A tyrosine on a helix of the target, probable proteasome subunit beta type-1, lay where all three binding loops of a 117-residue nanobody met. Its ring offered a surface for nonpolar side chains, and its hydroxyl could take part in hydrogen bonds. Variants of the nanobody were compared one at a time with the working design, the best so far. All structures and outcomes here were computed, and none was tested by experiment.

Target: MMSNEKEMTGTTIIAIKYDDGVLIGADSRTSMGAYVSSRVTDKLTQITDKIFVCRSGSSADTQMISSYLRMYLSMYSQLEDSIPQVQRAAALASKIIYENPSLLAGLIVAGYDDKPRVFNISLGGSLTERDWAIGGSGSAFIYGYCDVNWRSGMSLEEGIRFVRNAVSCAINRDNASGGCIRMSAISRTGVQRYFYPGDKVLQ

Starting nanobody: QLQLVESGGGLVQAGGSMRLSCAASGFTSILDMGWHRQAPGKQRELVAKILFDLTLYDDSVKGRFTISRDNTKNTVYLQMNSLKVEDTAVYYCAAHSLSGPDIPLYWGQGTQVTVSS

Here is the predicted structure of the unmutated complex.
Amino acid sequence: MMSNEKEMTGTTIIAIKYDDGVLIGADSRTSMGAYVSSRVTDKLTQITDKIFVCRSGSSADTQMISSYLRMYLSMYSQLEDSIPQVQRAAALASKIIYENPSLLAGLIVAGYDDKPRVFNISLGGSLTERDWAIGGSGSAFIYGYCDVNWRSGMSLEEGIRFVRNAVSCAINRDNASGGCIRMSAISRTGVQRYFYPGDKVLQ
Amino acid sequence: QLQLVESGGGLVQAGGSMRLSCAASGFTSILDMGWHRQAPGKQRELVAKILFDLTLYDDSVKGRFTISRDNTKNTVYLQMNSLKVEDTAVYYCAAHSLSGPDIPLYWGQGTQVTVSS
């Protein structure tokens, strides 16, 4: 019986800059303790037209943070007559986590306002801007890959290969990661989504 | 019991000033606090909101109204300067608080502000 355990998300999340924007990716497994509760979870949560949150940690906590960010940024944009800024979304997420230590959330906030931006928010709310970021339990298996293989100036196609390879590696090696790979490319022109079912996860 | 209690409303001459207060009690984790107003026959509209050190204002009050928060007392203030007859409304305190998987919005009872010419 799996009662009283929080549903957990985001065992592998990644975001990178590429030439035209940011590319985000995640596995799709969630679990409640040892029980796998979903193999098709979408851990890449859109909060504005061009800003996404990659979620790891508690499914409930991270969904709640995402819902609040969506509401606040919508209101801010209407009142200030401006496009939502990635840095503002990231700063707000960081402050919510820092001020509410019972939340179990590790987030990547990534998107495109006037340029590609990637922010990592660790458990406890530490905020850092990066060219690439990884999170969740699966990140332990792909840190070396990302550190060696990431290059500035990647094309979209190169970025897709990079992210797909990284998440595939994590799915194959981390028993808490699994399912499918979801990816989104966010650029000046919009959002392009990609989906790789389990049989298309690279070996 | 979760409560938002406004105070400080009343009658004031145009050009004058007034300070509203809203005390929150019973909340464990307030994300934001703010003020809305509703003039007779009109929809309730946002006036100002504060989240930590981030503030938002409706264009009609920018430069005249200032929202501030006393974190030690869970109290929010609205300092209203250079008041206009158009500012006449019932002013409501509002707060978003964490509550499980949801972020409900709580409202106070409202306090009347009347600006006479």

Numbering runs sequentially along each chain, not by an antibody convention. The tyrosine was target Y68, initially surrounded by binder L31 and D32 from CDR1, L51 from CDR2 and I103 from CDR3.

## Round 1: L31P

With L31P, predicted binding weakened. The CDR1 leucine had rested against target Y68, and the variant could not be placed reliably. Proline has less reach and restricts the backbone, either of which may have spoiled the fit. Leucine stayed.

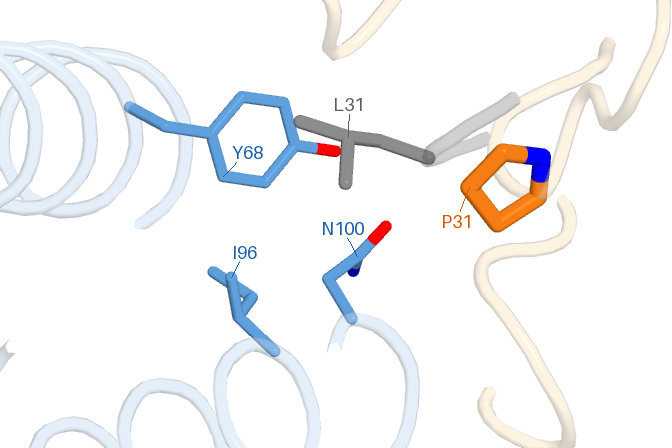
L31P beside target Y68, I96 and N100, with the old side chain in gray, the new one in orange and target residues in blue. Dashes in these pictures mark polar contacts in a single prediction; the discussion ignores those that don't recur across predictions.

## Round 2: S29R

According to the structural model, S29R decreased binding. The CDR1 serine had formed a hydrogen bond with N100, in a target loop. Arginine may have been too long to replace it, although no dependable pose emerged to show this. Serine was retained.

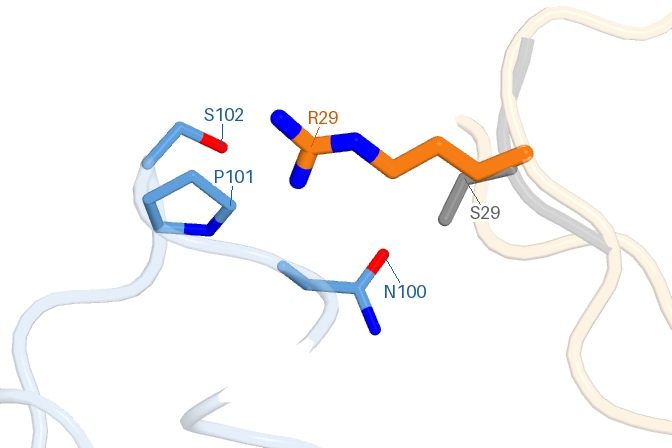
S29R laid onto the earlier design's pose, near target N100, P101 and S102.

## Round 3: I103F

Against the working design, I103F sharply lowered predicted affinity. In CDR3, isoleucine had fitted against target M64 and Y68, whereas the variant's placement was uncertain. Both side chains are hydrophobic, so the larger, flat ring probably had an unsuitable shape. The change was dropped.

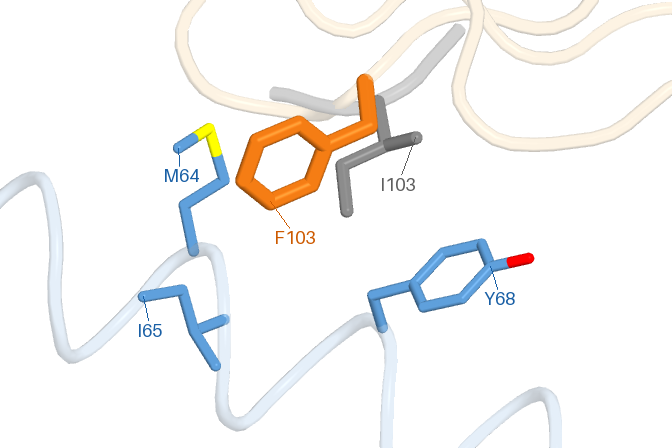
I103F superimposed on the earlier design's pose, with target M64, I65 and Y68.

## Round 4: D32F

Introducing D32F was predicted to lower binding. The CDR1 aspartate had both touched target Y68 and hydrogen-bonded to it. Phenylalanine could not supply that bond, a plausible cause of the decline, though the model settled on no convincing complex. Aspartate stayed.

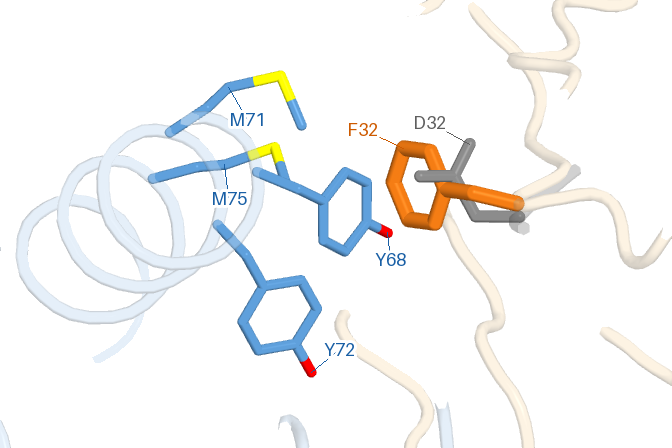
D32F laid onto the earlier design's pose, near target Y68, M71, Y72 and M75.

## Round 5: L56K

With L56K, modelled binding weakened. This CDR2 leucine had covered a hydrophobic patch formed by target M75, Y76 and L79. The variant had no trustworthy pose, but burying a charge there would probably be costly. The starting sequence remained the working design.

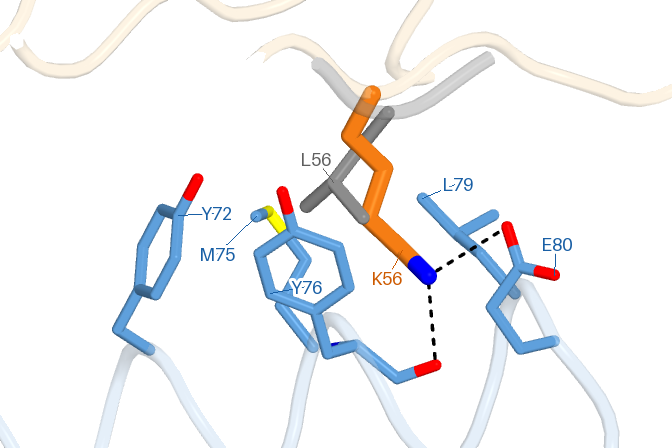
L56K with target Y72, M75, Y76, L79 and E80.

## Round 6: P101S

According to the model, P101S increased binding. The CDR3 proline had made no consistent contact with the target. Serine lay against target A60 and formed a hydrogen bond with D61, whose carboxylate is a natural partner for a small donor. The new bond, perhaps helped by a freer backbone, could account for the gain. P101S was carried forward.

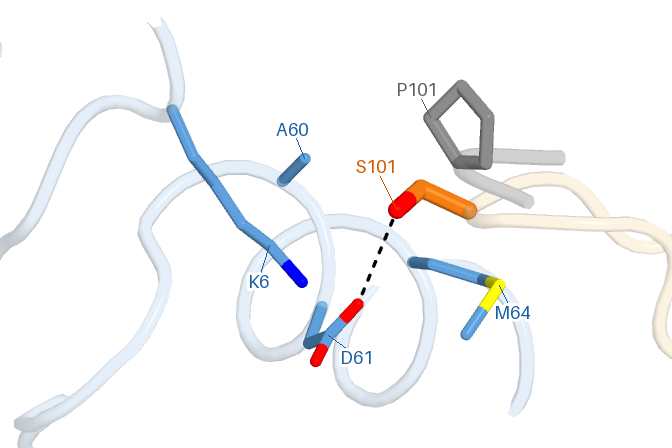
P101S near target A60, D61 and M64, with the old binder laid onto the new pose.

## Round 7: L51M

Relative to the working design, L51M greatly raised predicted affinity. The CDR2 leucine had contacted target Y68 and Y72, and methionine kept both while also reaching M71. Its longer, unbranched chain probably followed the helical surface more closely while remaining nonpolar. L51M joined P101S in the working design.

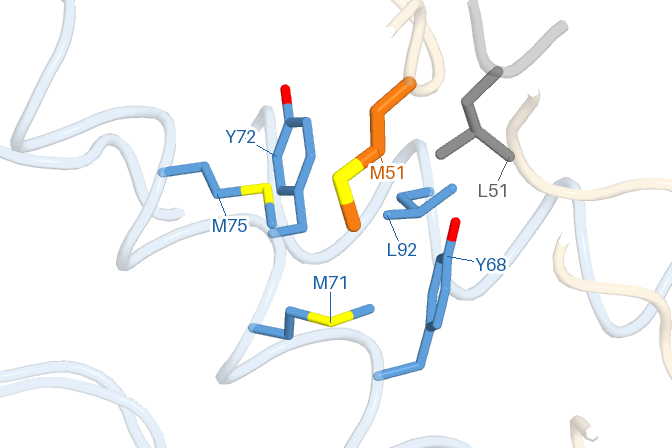
L51M among target Y68, M71, Y72, M75 and L92.

## Round 8: D102Q

Introducing D102Q raised computed binding. Aspartate and glutamine alike only grazed target M64 from this CDR3 position, so the contacts did not explain the gain. Removing a negative charge near the interface may have helped. D102Q was carried forward with L51M+P101S.

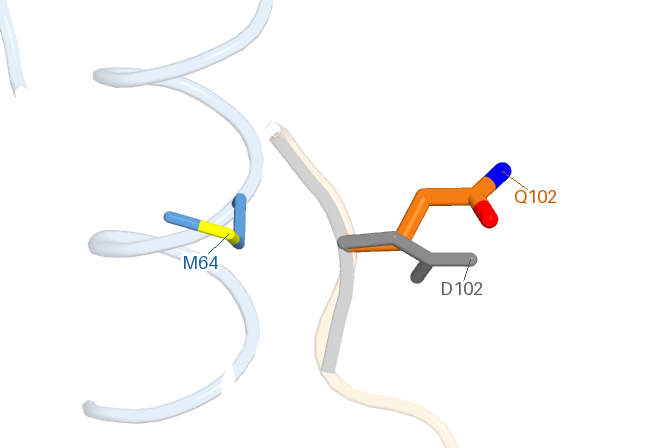
D102Q beside target M64.

## Round 9: D32S

With D32S, predicted binding weakened markedly. The hydrogen bond to target Y68 gave way to a faint contact, and binder F52 lost touch with target A91. Serine is polar, but was probably too short to bond as aspartate had. The change was set aside.

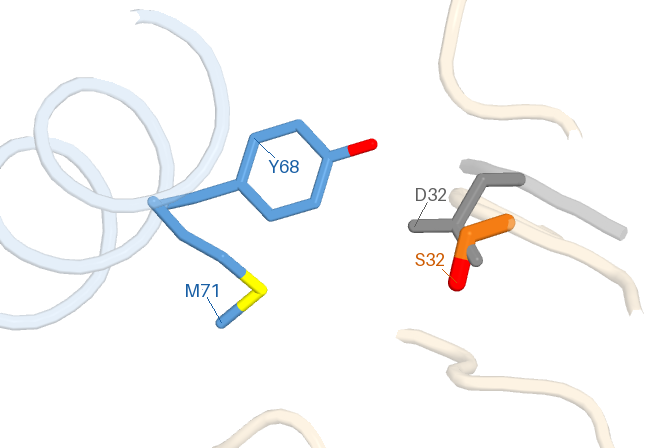
D32S near target Y68 and M71.

## Round 10: D32L

In the model, D32L greatly decreased binding. Leucine lost the bond to target Y68 and found no lasting contact of its own. Binder F52 also parted from target A91, and binder S101 lost its bond to target D61. Since leucine roughly shares aspartate's shape, the result pointed to a need for the carboxylate. D32 was kept.

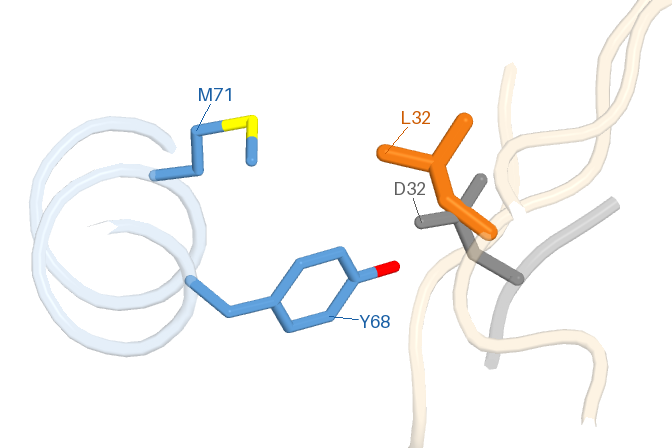
D32L with target Y68 and M71.

## Round 11: D53W

With the working design as the baseline, D53W lowered predicted affinity. The CDR2 aspartate had made a hydrogen bond to target Y72 and a salt bridge with R88. Tryptophan instead leaned on target A91, L92 and K95. Nearby, binder F52 exchanged target Y72 and A91 for Y68, and binder M51 lost target M71. The new packing apparently failed to repay these losses, and aspartate stayed.

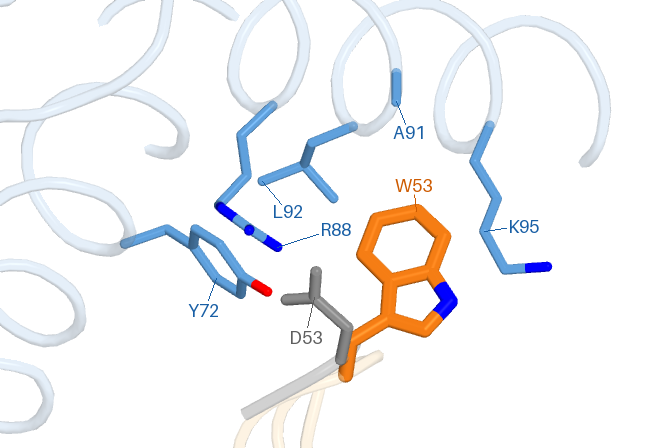
D53W among target Y72, R88, A91, L92 and K95.

## Round 12: Q102M

Introducing Q102M left predicted binding about the same. Methionine brushed target M64 as lightly as glutamine had, and binder L54 lost contact with target M75 at no evident cost. The likeness of these uncharged residues fitted the idea that shedding aspartate's charge had mattered. The working design kept glutamine.

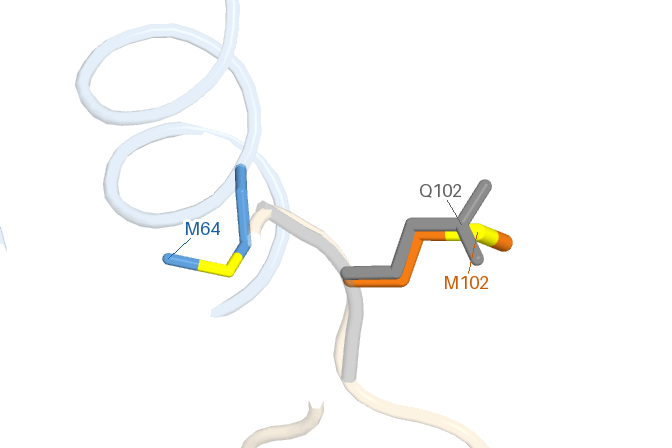
Q102M beside target M64.

## Round 13: S29M

With S29M, computed binding fell steeply. Methionine replaced the hydrogen bond to target N100 with packing against I96, E99 and N100. Binder L31 gained contact with target I96, while binder F52 lost A91. A broader contact seemed a poor substitute for a small, well-placed polar group, and the change was dropped.

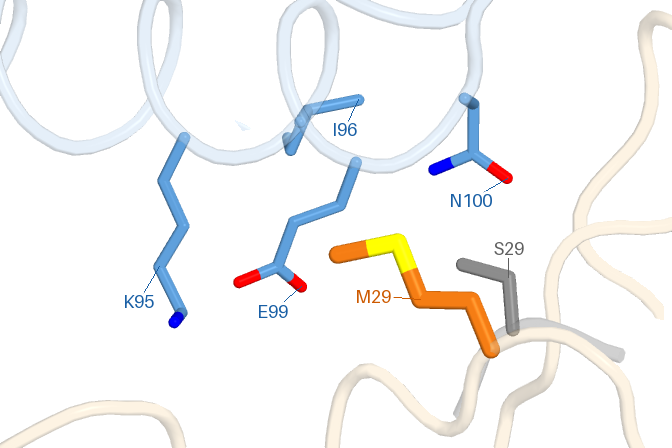
S29M near target K95, I96, E99 and N100.

## Round 14: D53E

According to the model, D53E strongly decreased binding. Glutamate preserved the salt bridge with target R88 but not the hydrogen bond to Y72. Binder F52 and L54 also lost their respective contacts with target A91 and M75. Charge alone thus appeared insufficient, and the extra methylene may have disturbed the seating of CDR2. D53 remained.

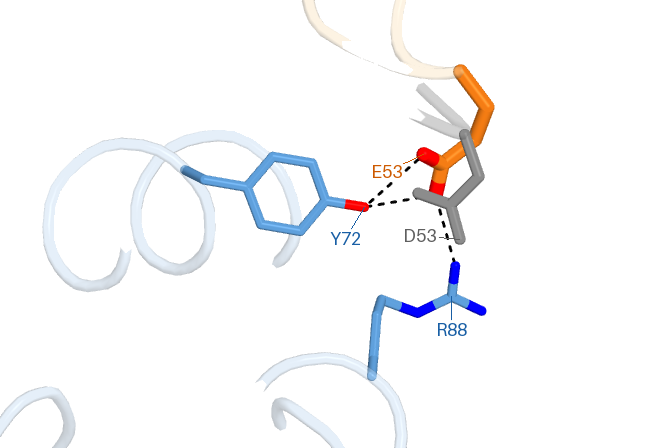
D53E with target Y72 and R88.

## Round 15: F52G

Compared with the working design, F52G greatly lowered predicted affinity. The CDR2 ring had lain against target Y72, A91, L92 and K95, whereas glycine scarcely reached K95. The nanobody shifted, costing binder L31 its backbone hydrogen bond to target Y68 and binder M51 its contacts with M71 and M75.

In the new pose, binder L46 met target M75, binder L56 met Y76, and framework K62 formed a salt bridge with target E80. These gains did not compensate, suggesting that the ring helped position the whole interface. Phenylalanine was retained.

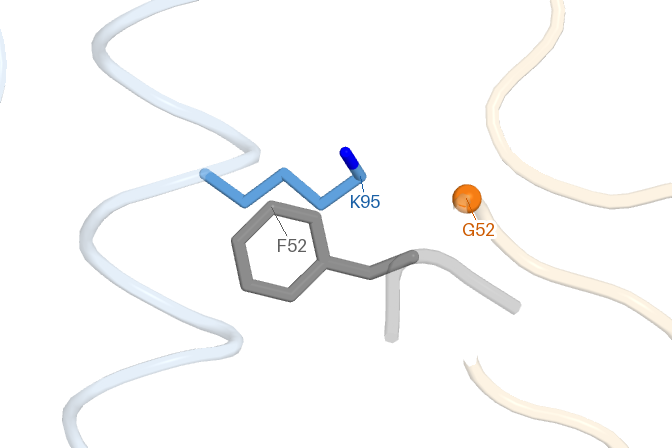
F52G near target K95, with the old binder laid onto the new pose.

## Round 16: M51D

Introducing M51D was predicted to lower binding severely. Methionine had spanned target Y68, M71, Y72 and M75, but aspartate held only Y72, touching it and forming a hydrogen bond. The pose moved: binder L56 gained target Y76, while binder L31 lost its backbone bond to Y68 and binder F52 left Y72 and A91. A short, charged side chain was probably ill suited to this largely nonpolar surface. Methionine stayed.

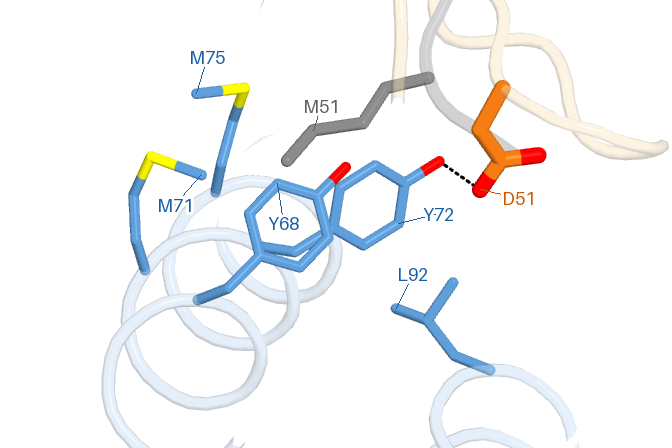
M51D among target Y68, M71, Y72, M75 and L92.

## Round 17: S29E

With S29E, modelled binding weakened. Glutamate touched target N100 without serine's hydrogen bond and brought its negative charge close to target E99. Binder L98 also lost contact with target L103. Repulsion may have contributed, but the declines with arginine and methionine suggested a shared difficulty with long side chains. Serine was kept.

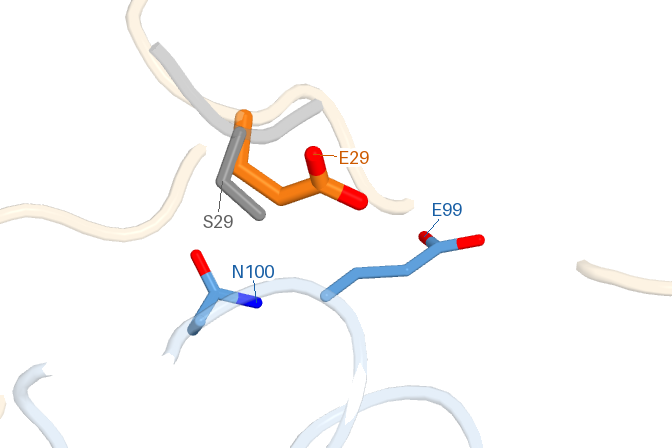
S29E beside target E99 and N100.

## Round 18: D32G

According to the structural model, D32G sharply decreased binding. Glycine made only marginal contact with target Y68, and the hydrogen bond was gone. Together with phenylalanine, serine and leucine, it implied that the position depended on aspartate's combination of reach and polarity. The working design was unchanged.

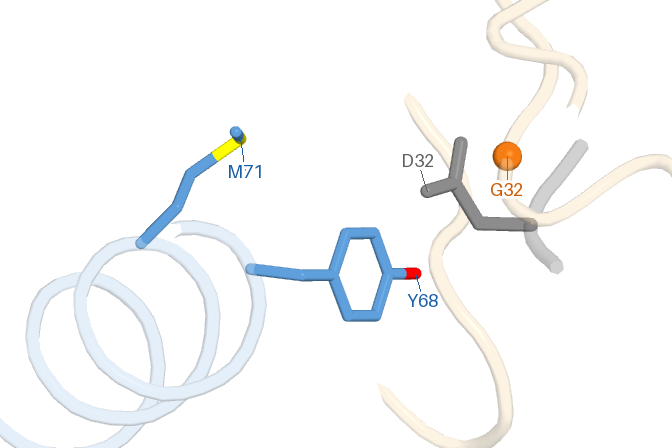
D32G near target Y68 and M71.

## The final design

The best design overall was L51M+P101S+D102Q. It was predicted to bind far better than the start, and its interface was modelled with confidence.

Final nanobody: QLQLVESGGGLVQAGGSMRLSCAASGFTSILDMGWHRQAPGKQRELVAKIMFDLTLYDDSVKGRFTISRDNTKNTVYLQMNSLKVEDTAVYYCAAHSLSGSQIPLYWGQGTQVTVSS

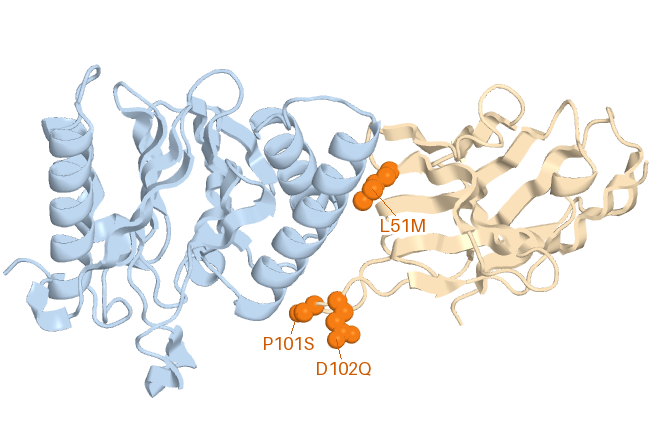
The whole final complex, with the target in pale blue, the binder in pale orange and the side chains changed by L51M+P101S+D102Q as orange spheres.

The predictions favored a hydrophobic center fitted to the target's helices. That meant a flexible methionine at binder position 51, across target Y68, M71, Y72 and M75, and an aromatic ring at 52, against Y72, A91, L92 and K95. Leucine suited 56, beside target M75 and L79, and isoleucine suited 103, beside M64 and Y68. Binder L54, H96 and L98 added packing but were never varied.

Around this center, the model preferred short polar side chains: binder S29 for target N100, D32 for Y68, D53 for Y72 and R88, and S101 for D61. Binder L31 engaged target Y68 through both packing and a backbone bond, while position 102 did about equally well with uncharged glutamine or methionine.

The predictions argued against putting charge on the hydrophobic patches, as in M51D or L56K, and against proline at 31 or 101, a ring at 103 and loss of the ring at 52. They also disfavored every replacement tried for binder S29, D32 and D53, even those that added packing or preserved the charge.